# Side-chain requirements for a nanobody against a single-stranded DNA-specific exonuclease

A surface built from β-strands and loops asks a binder to cover exposed hydrophobic side chains while satisfying the amides and positive charges between them. The site considered here, on a single-stranded DNA-specific exonuclease from Gammaproteobacteria, poses this problem to a nanobody (VHH). All structures and binding effects described are predicted by computation, not measured in a laboratory.

Target sequence: MLARGGQMFPEPLFDGHFRLLQQRLVGERHLKVMVEPVGGGPLLDGIAFNVDTALWPDNGVREVQLAYKLDINEFRGNRSLQIIIDNIWPI

Starting nanobody: QVQLVESGGGLVQTGGSLRLSCAASGRTSDINSMGWFRQAPGKEREFVSSIFLDDGNTFYANSVKGRFTISRDNAKNTVYLQMNSLKAEDTAVYYCAAWNFDYGGIGPGLSEAYWGQGTQVTVSS

A model of the two together, with the target as the first chain:
């Protein structure tokens, strides 16, 4: 459980099926991805922290199931939606 | 700003081949990835293929794997999509896109891409 502003709030956790458009390790242990929701939707940038680097990256994986949280990122004055991936499974 | 110009679309019979090209110009140092998406009438746009411009690593949608090949010519800032064994289901407007996979810190910052205007591919029997 996470607390914010002195109160306990459960962070929303989402679950979904995505096409894996790109993947690459950053910082040695973190998997940065670009994904597209199956069935349509915007392209999403995401990061999975502390992945098992014996398993990821895997260029043979084309679709994944994700458990994730939403995050608002700012870069060069632009705000965009990105995802923080709690769990990633190849399909 | 990055400008993308697609070419190579057209009409072809099933089983045929086409080669699409996408030339990038402008501030091409702002991008490190390019790829192809397609949209048929009444359908959502779907991913086809992408390539990292630095190491050439490629990614394909399941629907096109084994039939389509993405490649790059970095000296010309151009990517190609070789489309073989074309099927009626491949009929769509094909869009080139370019982006920087690495923008932002640990988390990717922006999912915005630069987009071309599209080139029509029509596969008929």
């Amino acid at each position: 459980m996470l607390a914010r502003g002195g109160q306990m709030f459960p962070e929303p956790l989402f679950d979904g099926h995505f096409r894996l458009l790109q993947q690459r390790l950053v910082g040695e242990r973190h998997l940065k991805v670009m994904v597209e929701p199956v069935g349509g939707g915007p392209l999403l940038d995401g990061i999975a922290f502390n992945v098992d680097t014996a398993l990821w990256p895997d260029n043979g994986v084309r679709e994944v199931q994700l458990a994730y949280k939403l995050d608002i990122n700012e870069f060069r004055g632009n705000r965009s939606l990105q995802i923080i991936i709690d769990n990633i499974w190849p399909i | 700003q990055v400008q993308l110009v697609e070419s190579g679309g057209g009409l072809v019979q099933t089983g045929g081949s086409l080669r699409l090209s996408c030339a990038a110009s402008g501030r091409t140092s702002d991008i490190n990835s390019m790829g192809w998406f397609r949209q048929a009438p009444g359908k959502e746009r779907e991913f086809v293929s992408s390539i990292f411009l630095d190491d050439g690593n490629t990614f394909y949608a399941n629907s096109v794997k084994g039939r389509f090949t993405i490649s790059r010519d970095n000296a010309k800032n151009t990517v190609y999509l070789q489309m073989n064994s074309l099927k009626a289901e491949d009929t769509a407007v094909y869009y080139c896109a370019a982006w920087n996979f690495d923008y932002g810190g640990i988390g990717p910052g922006l999912s915005e891409a630069y987009w071309g205007q599209g080139t029509q591919v029509t596969v008929s029997s």

Numbering is sequential along each chain and follows no antibody scheme. Target residues are labelled as such, and all others belong to the nanobody. Each candidate is made from and compared with the baseline, the best design so far.

## 1. F52->N

F52, in CDR2, lies against target Q22 and R24. Exchanging its ring for a small amide gives a candidate that scores far below the baseline. No reliable binding geometry emerges, so the loss of aromatic packing is only an inferred cause.

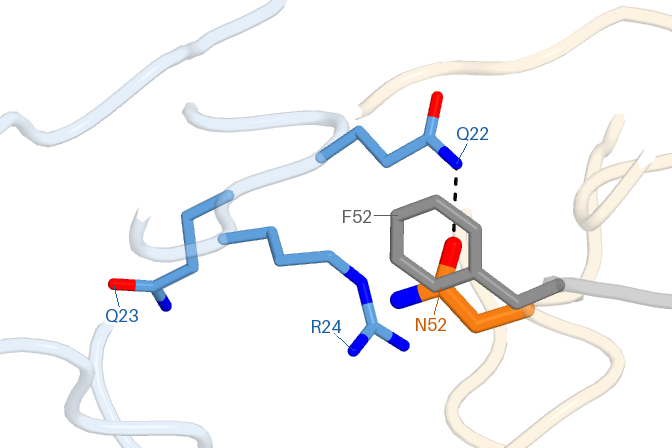
F52->N beside target Q22, Q23 and R24, with the old side chain gray, the new one orange and target residues blue. Here and below, any dashes link polar atoms that lie close in one sampled model; a bond that most other predictions lack is treated as absent in the text.

## 2. F101->W and Y103->V

In CDR3, F101 covers target Q22, Q23, R24, K32 and V33, while Y103 touches target F75. Both form backbone hydrogen bonds with target K32. Predicted affinity is lower for the edited pair. W101 trades target Q23 for M34, V103 loses its backbone bond, and N57 stops hydrogen bonding to target N59. Either edit could be responsible.

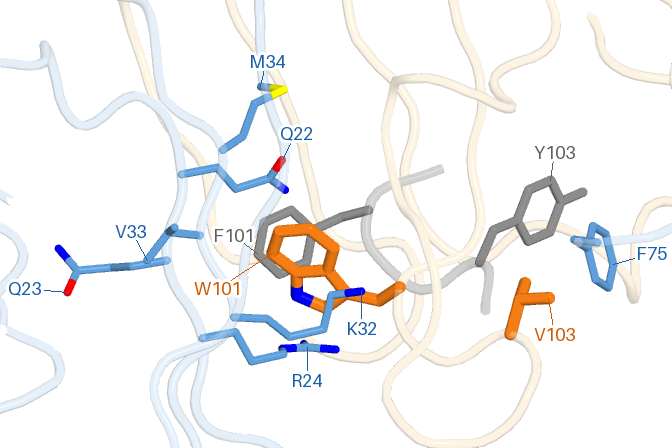
F101->W and Y103->V with target Q22 to R24, K32 to M34, and F75.

## 3. S33->L and G109->H

S33, in CDR1, hydrogen bonds to target Q22, and G109, in CDR3, grazes target D45. Enlarging both is predicted to destabilize the complex. The nanobody's placement becomes uncertain. Leucine cannot supply the serine's hydrogen bond, but the histidine may also contribute.

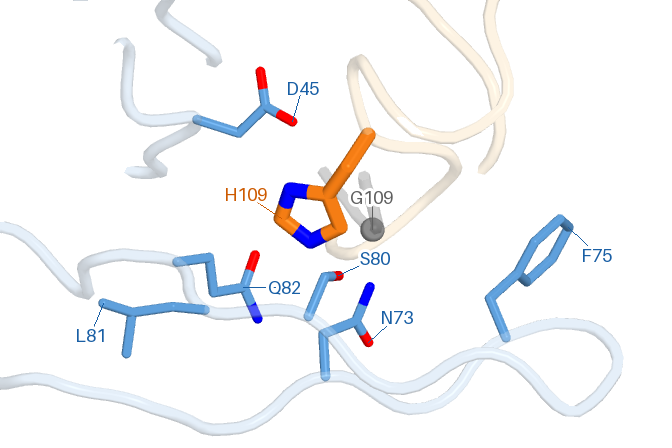
G109->H with target D45, N73, F75 and S80 to Q82.

## 4. E112->Q

This edit removes the charge from E112, a CDR3 residue with no consistent target contact. Predicted affinity is essentially unchanged, and the edit is not kept. Q112 brushes target S80, while Y103 loses its backbone bond to target K32. The charge alone appears to matter little.

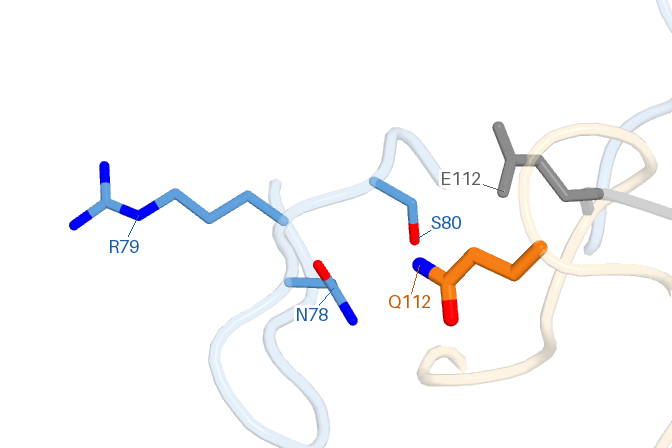
E112->Q near target N78, R79 and S80.

## 5. D54->V

D54, in CDR2, forms a salt bridge with target R24. With valine in its place, the nanobody is predicted to bind more weakly. The new contacts are unresolved, but a hydrocarbon cannot balance the arginine's charge, which probably accounts for the decline.

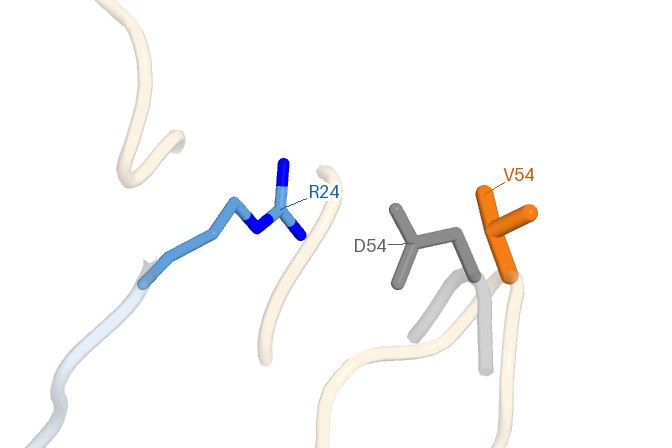
D54->V beside target R24.

## 6. S33->R and D102->S

Arginine replaces the serine that bonds to target Q22, and serine replaces D102, whose CDR3 backbone bonds to target K32. The candidate scores far below the baseline and has no dependable pose. Crowding at position 33 is plausible, as is a cost for removing an acid near basic target residues.

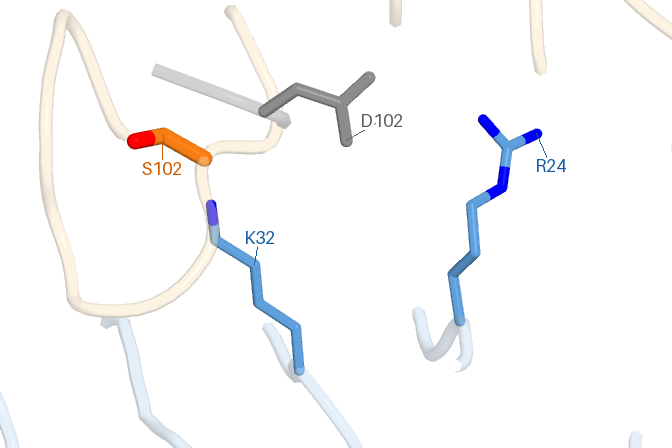
D102->S with target R24 and K32, overlaid on the baseline pose.

## 7. S33->E and I106->D

Acids replace S33, the partner of target Q22, and I106, a CDR3 residue just within reach of target K32. Together they lower predicted affinity. E33 keeps the hydrogen bond and D106 meets target F75, but the nanobody shifts. F47, S50 and Y103 gain contacts, while F52 leaves target Q22 and hydrogen bonds to target L21 and N59 disappear. The rearrangement seems to cost more than it returns.

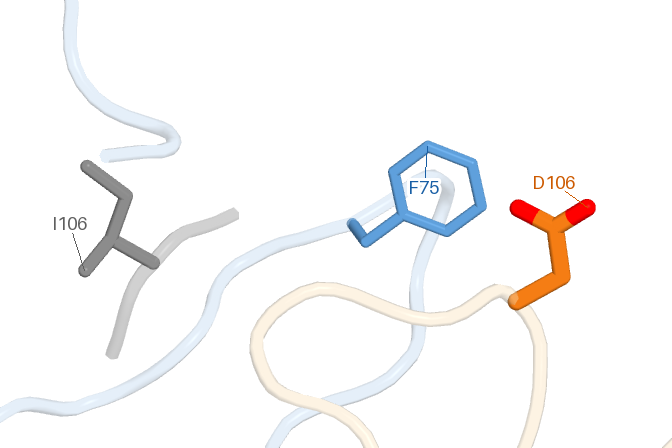
I106->D beside target F75, with the baseline overlaid on the new pose.

## 8. S50->K and Y103->A

S50, in CDR2, bonds to the backbone of target L21, and Y103 contacts target K32 and F75. The edited nanobody is predicted to bind much more weakly. It cannot be placed with confidence. Lysine may be too long for the serine's space, and alanine removes an aromatic surface, but their effects cannot be separated.

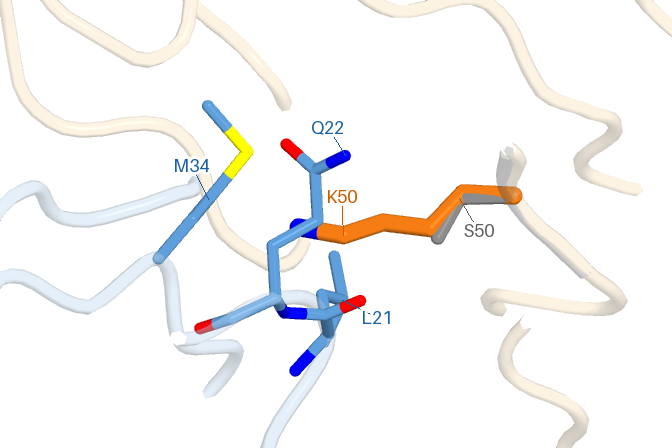
S50->K with target L21, Q22 and M34, overlaid on the baseline pose.

## 9. G109->D and E112->Q

These edits move a negative charge along CDR3, from E112, which lacks a steady partner, to position 109, where glycine skims target D45. The candidate scores above the baseline, and both edits are carried forward. Q112 rests against target N78 and the G107 backbone gains a bond to target D45, although Y103 loses its bond to target K32. Because E112->Q alone is neutral, the gain appears to require D109. That residue has no stable contact here and may act by reshaping the loop.

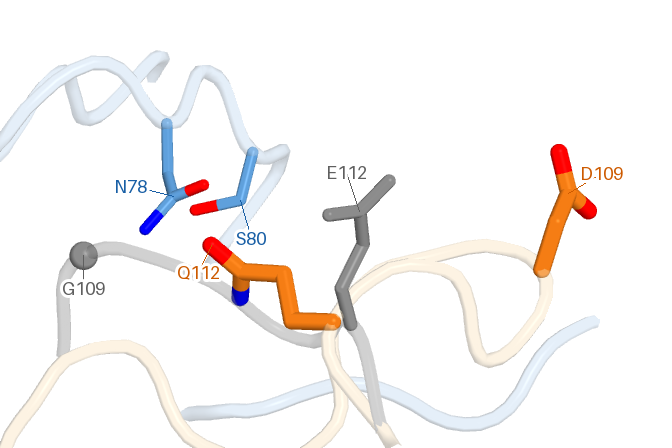
G109->D and E112->Q near target N78 and S80, with the earlier nanobody overlaid on the new pose.

## 10. F101->W

Tryptophan alone now replaces the phenylalanine spanning target Q22, Q23, R24, K32 and V33. Predicted affinity is much lower. W101 makes a backbone bond to target K32 but leaves target Q23 and R24. S50 replaces S33 in bonding to target Q22, and Y103 parts from target F75. The larger ring probably fits this space poorly.

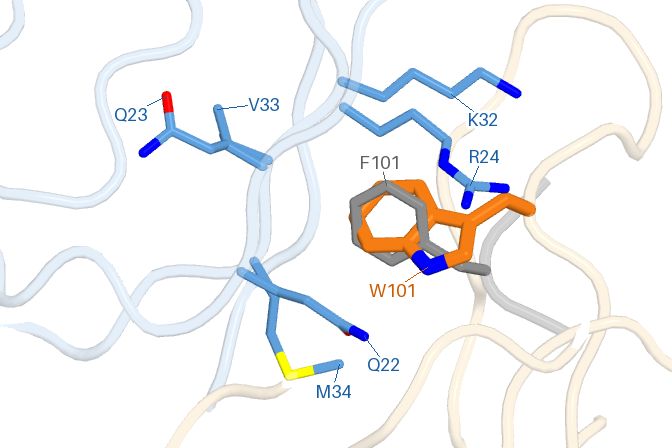
F101->W among target Q22 to R24 and K32 to M34.

## 11. F52->T and D54->F

F52 lies over target Q22 and R24, and D54 pairs with the same arginine. Moving the ring from position 52 to 54 is predicted to destabilize the complex greatly. T52 hydrogen bonds to target Q22 and F54 touches target R24, but both CDR2 salt bridges vanish, including that of D55. A new bridge from D102 to the arginine apparently cannot compensate.

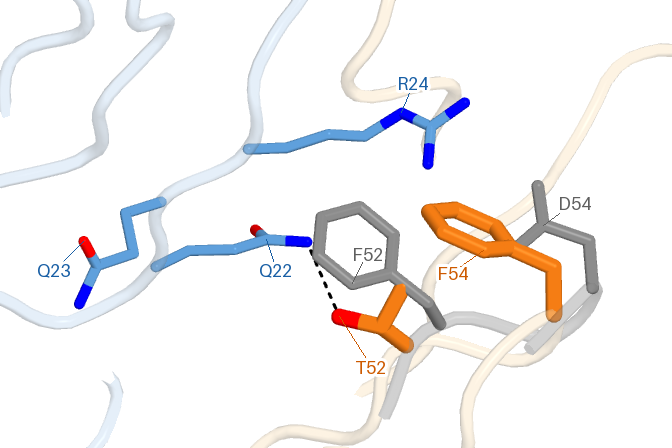
F52->T and D54->F with target Q22, Q23 and R24.

## 12. L110->V

L110, in CDR3, makes hydrophobic contact with target L43. The valine candidate scores below the baseline. V110 hardly reaches that leucine, and the bond between G107 and target D45 is lost, suggesting that side-chain length matters here.

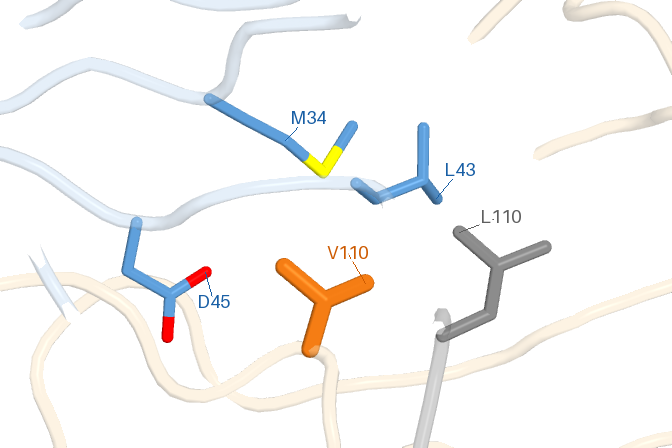
L110->V with target M34, L43 and D45, with the baseline overlaid on the new pose.

## 13. G104->S

G104, in CDR3, has only marginal contact with target D45. Serine there gives a far lower predicted affinity. S104 finds no steady partner, while F101 withdraws from target Q23 and R24, and Y103 from target F75. Glycine may permit a backbone conformation that positions both rings.

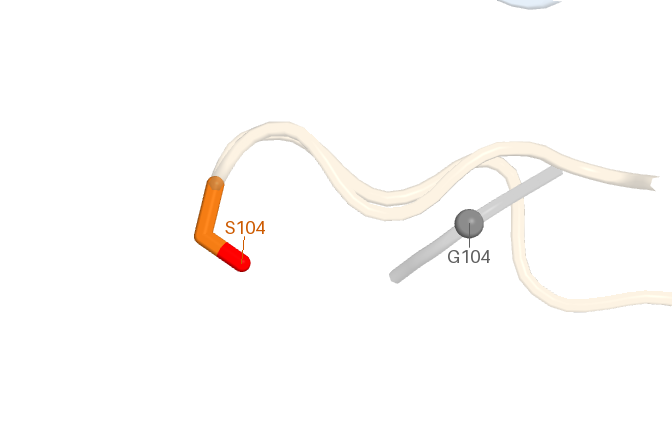
G104->S, with the baseline overlaid on the new pose and no target residue close enough to draw.

## 14. F52->Y and P108->I

One edit adds a hydroxyl to the ring over target Q22 and R24, and the other replaces a CDR3 proline resting on target L81. Much weaker binding is predicted, with no trustworthy arrangement of the complex. The hydroxyl may crowd the interface, or the loop may need proline's rigidity.

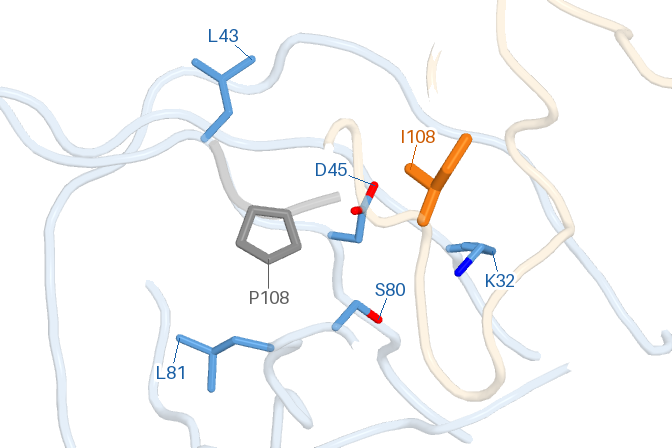
P108->I with target K32, L43, D45, S80 and L81, overlaid on the baseline pose.

## 15. F101->L and G107->F

Leucine replaces the ring covering target Q22 to R24, K32 and V33, and phenylalanine replaces the glycine whose backbone bonds to target D45. This pair scores far below the baseline. Its contacts are uncertain, but losing a flat packing surface and restricting the loop could both be costly.

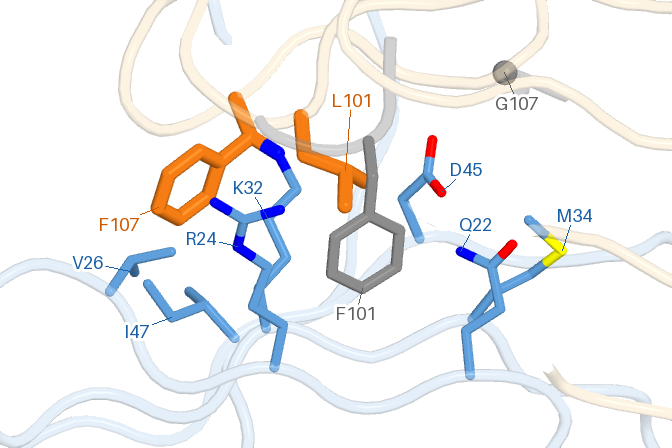
F101->L and G107->F with target residues including Q22, R24, K32 and D45.

## 16. F59->Y and G104->N

F59, in CDR2, lies along target L21, Q22 and Q23, while G104 lightly touches target D45. Predicted affinity falls sharply with these edits. Y59 adds hydrogen bonds to target N59 and the target Q23 backbone, but N104 only grazes target F75, and G107 loses its bond to target D45. Given the G104->S result, replacing the glycine is the likelier cause.

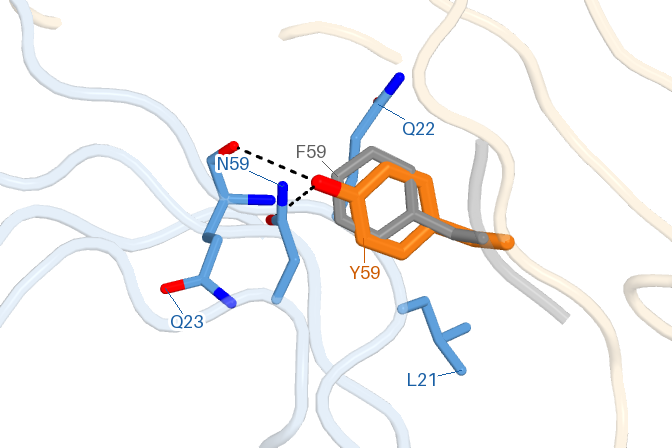
F59->Y beside target L21, Q22, Q23 and N59.

## 17. Y103->F and L110->M

Y103 sits against target F75, and L110 against target L43. With the hydroxyl removed and the leucine exchanged for methionine, the nanobody is predicted to bind more tightly and becomes the baseline. M110 reaches both target M34 and L43, F103 has no persistent contact, and D102 gains a salt bridge to target R24. A benefit from methionine's reach would agree with the valine result, though neither edit is tested alone.

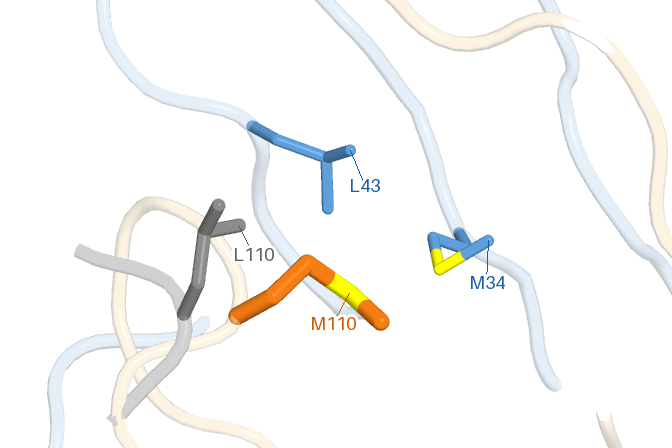
L110->M with target M34 and L43.

## 18. S50->E and F59->Y

S50 now only brushes target L21 and Q22, while F59 covers target L21 to Q23 and N59. The edits are predicted to destabilize the complex severely, and no clear binding mode remains. Glutamate, like lysine, may be too large at position 50. However, both candidates carrying Y59 also fare badly, so the tyrosine may share the cost.

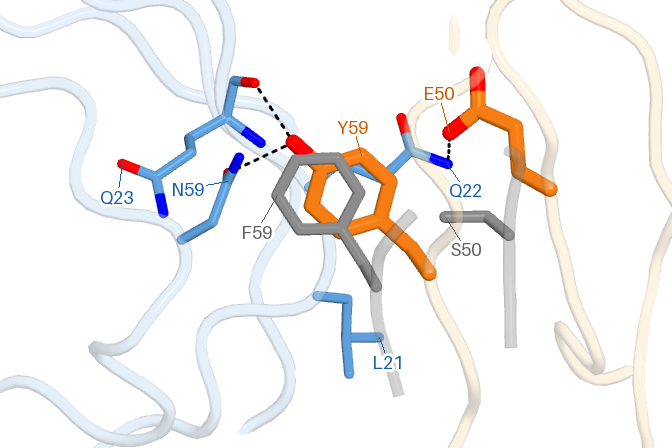
S50->E and F59->Y with target L21 to Q23 and N59.

## 19. W99->Y

W99, in CDR3, hydrogen bonds to target Q22 and lies against target Q22 and M34. Predicted affinity is higher with tyrosine, and the edit is kept. Y99 preserves these interactions. Elsewhere, S50 bonds to target Q22, D30 forms a salt bridge with target R76, and D102 touches target V26, although F47 leaves target M34. The smaller ring probably lets the surrounding loops settle more favorably.

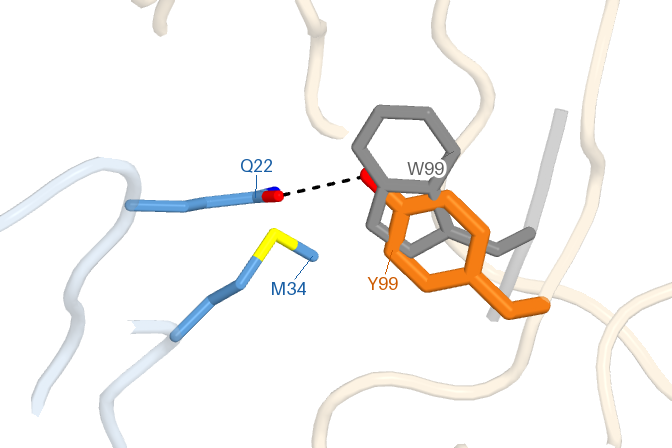
W99->Y beside target Q22 and M34.

## The resulting design and the preferences of the site

Candidate 19 is the best design overall and scores far above the starting nanobody. It carries W99->Y, Y103->F, G109->D, L110->M and E112->Q, all in CDR3.

Final nanobody: QVQLVESGGGLVQTGGSLRLSCAASGRTSDINSMGWFRQAPGKEREFVSSIFLDDGNTFYANSVKGRFTISRDNAKNTVYLQMNSLKAEDTAVYYCAAYNFDFGGIGPDMSQAYWGQGTQVTVSS

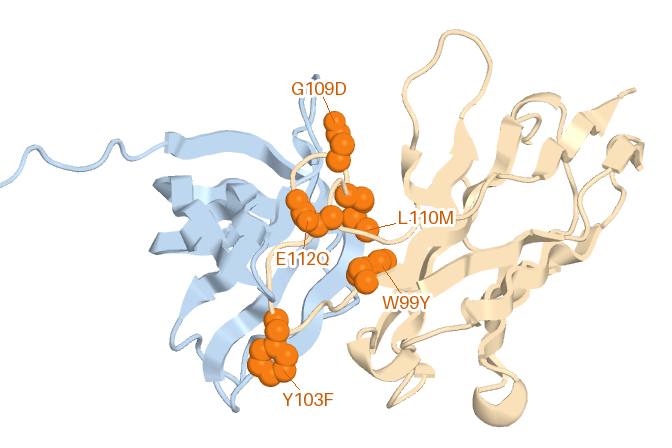
The final complex, with the target pale blue, the nanobody pale orange and side chains that differ from the start as orange spheres.

The final interface is modelled with confidence. In it, F103 contacts target F75, I106 makes a backbone bond to target D45, and D109 hydrogen bonds to the backbone of target L43.

The predictions favor aromatic rings over target L21 to R24, with phenylalanine at 52, 59 and 101 and tyrosine at 99. Small polar side chains at 33 and 50 satisfy target Q22, and aspartates at 54, 55 and 102 pair with target R24. Beside target M34 and L43, the preferred arrangement is a long, flexible hydrophobic residue at 110, preceded by P108 and D109.

The same predictions argue against tryptophan at 101, losing the ring at 52 or the acid at 54, and shortening residue 110. Larger residues at 33 and 50 also look unfavorable, although that evidence comes only from paired edits. Glycine is favored at 104 despite its scant target contact, probably because it lets the neighboring rings reach their places.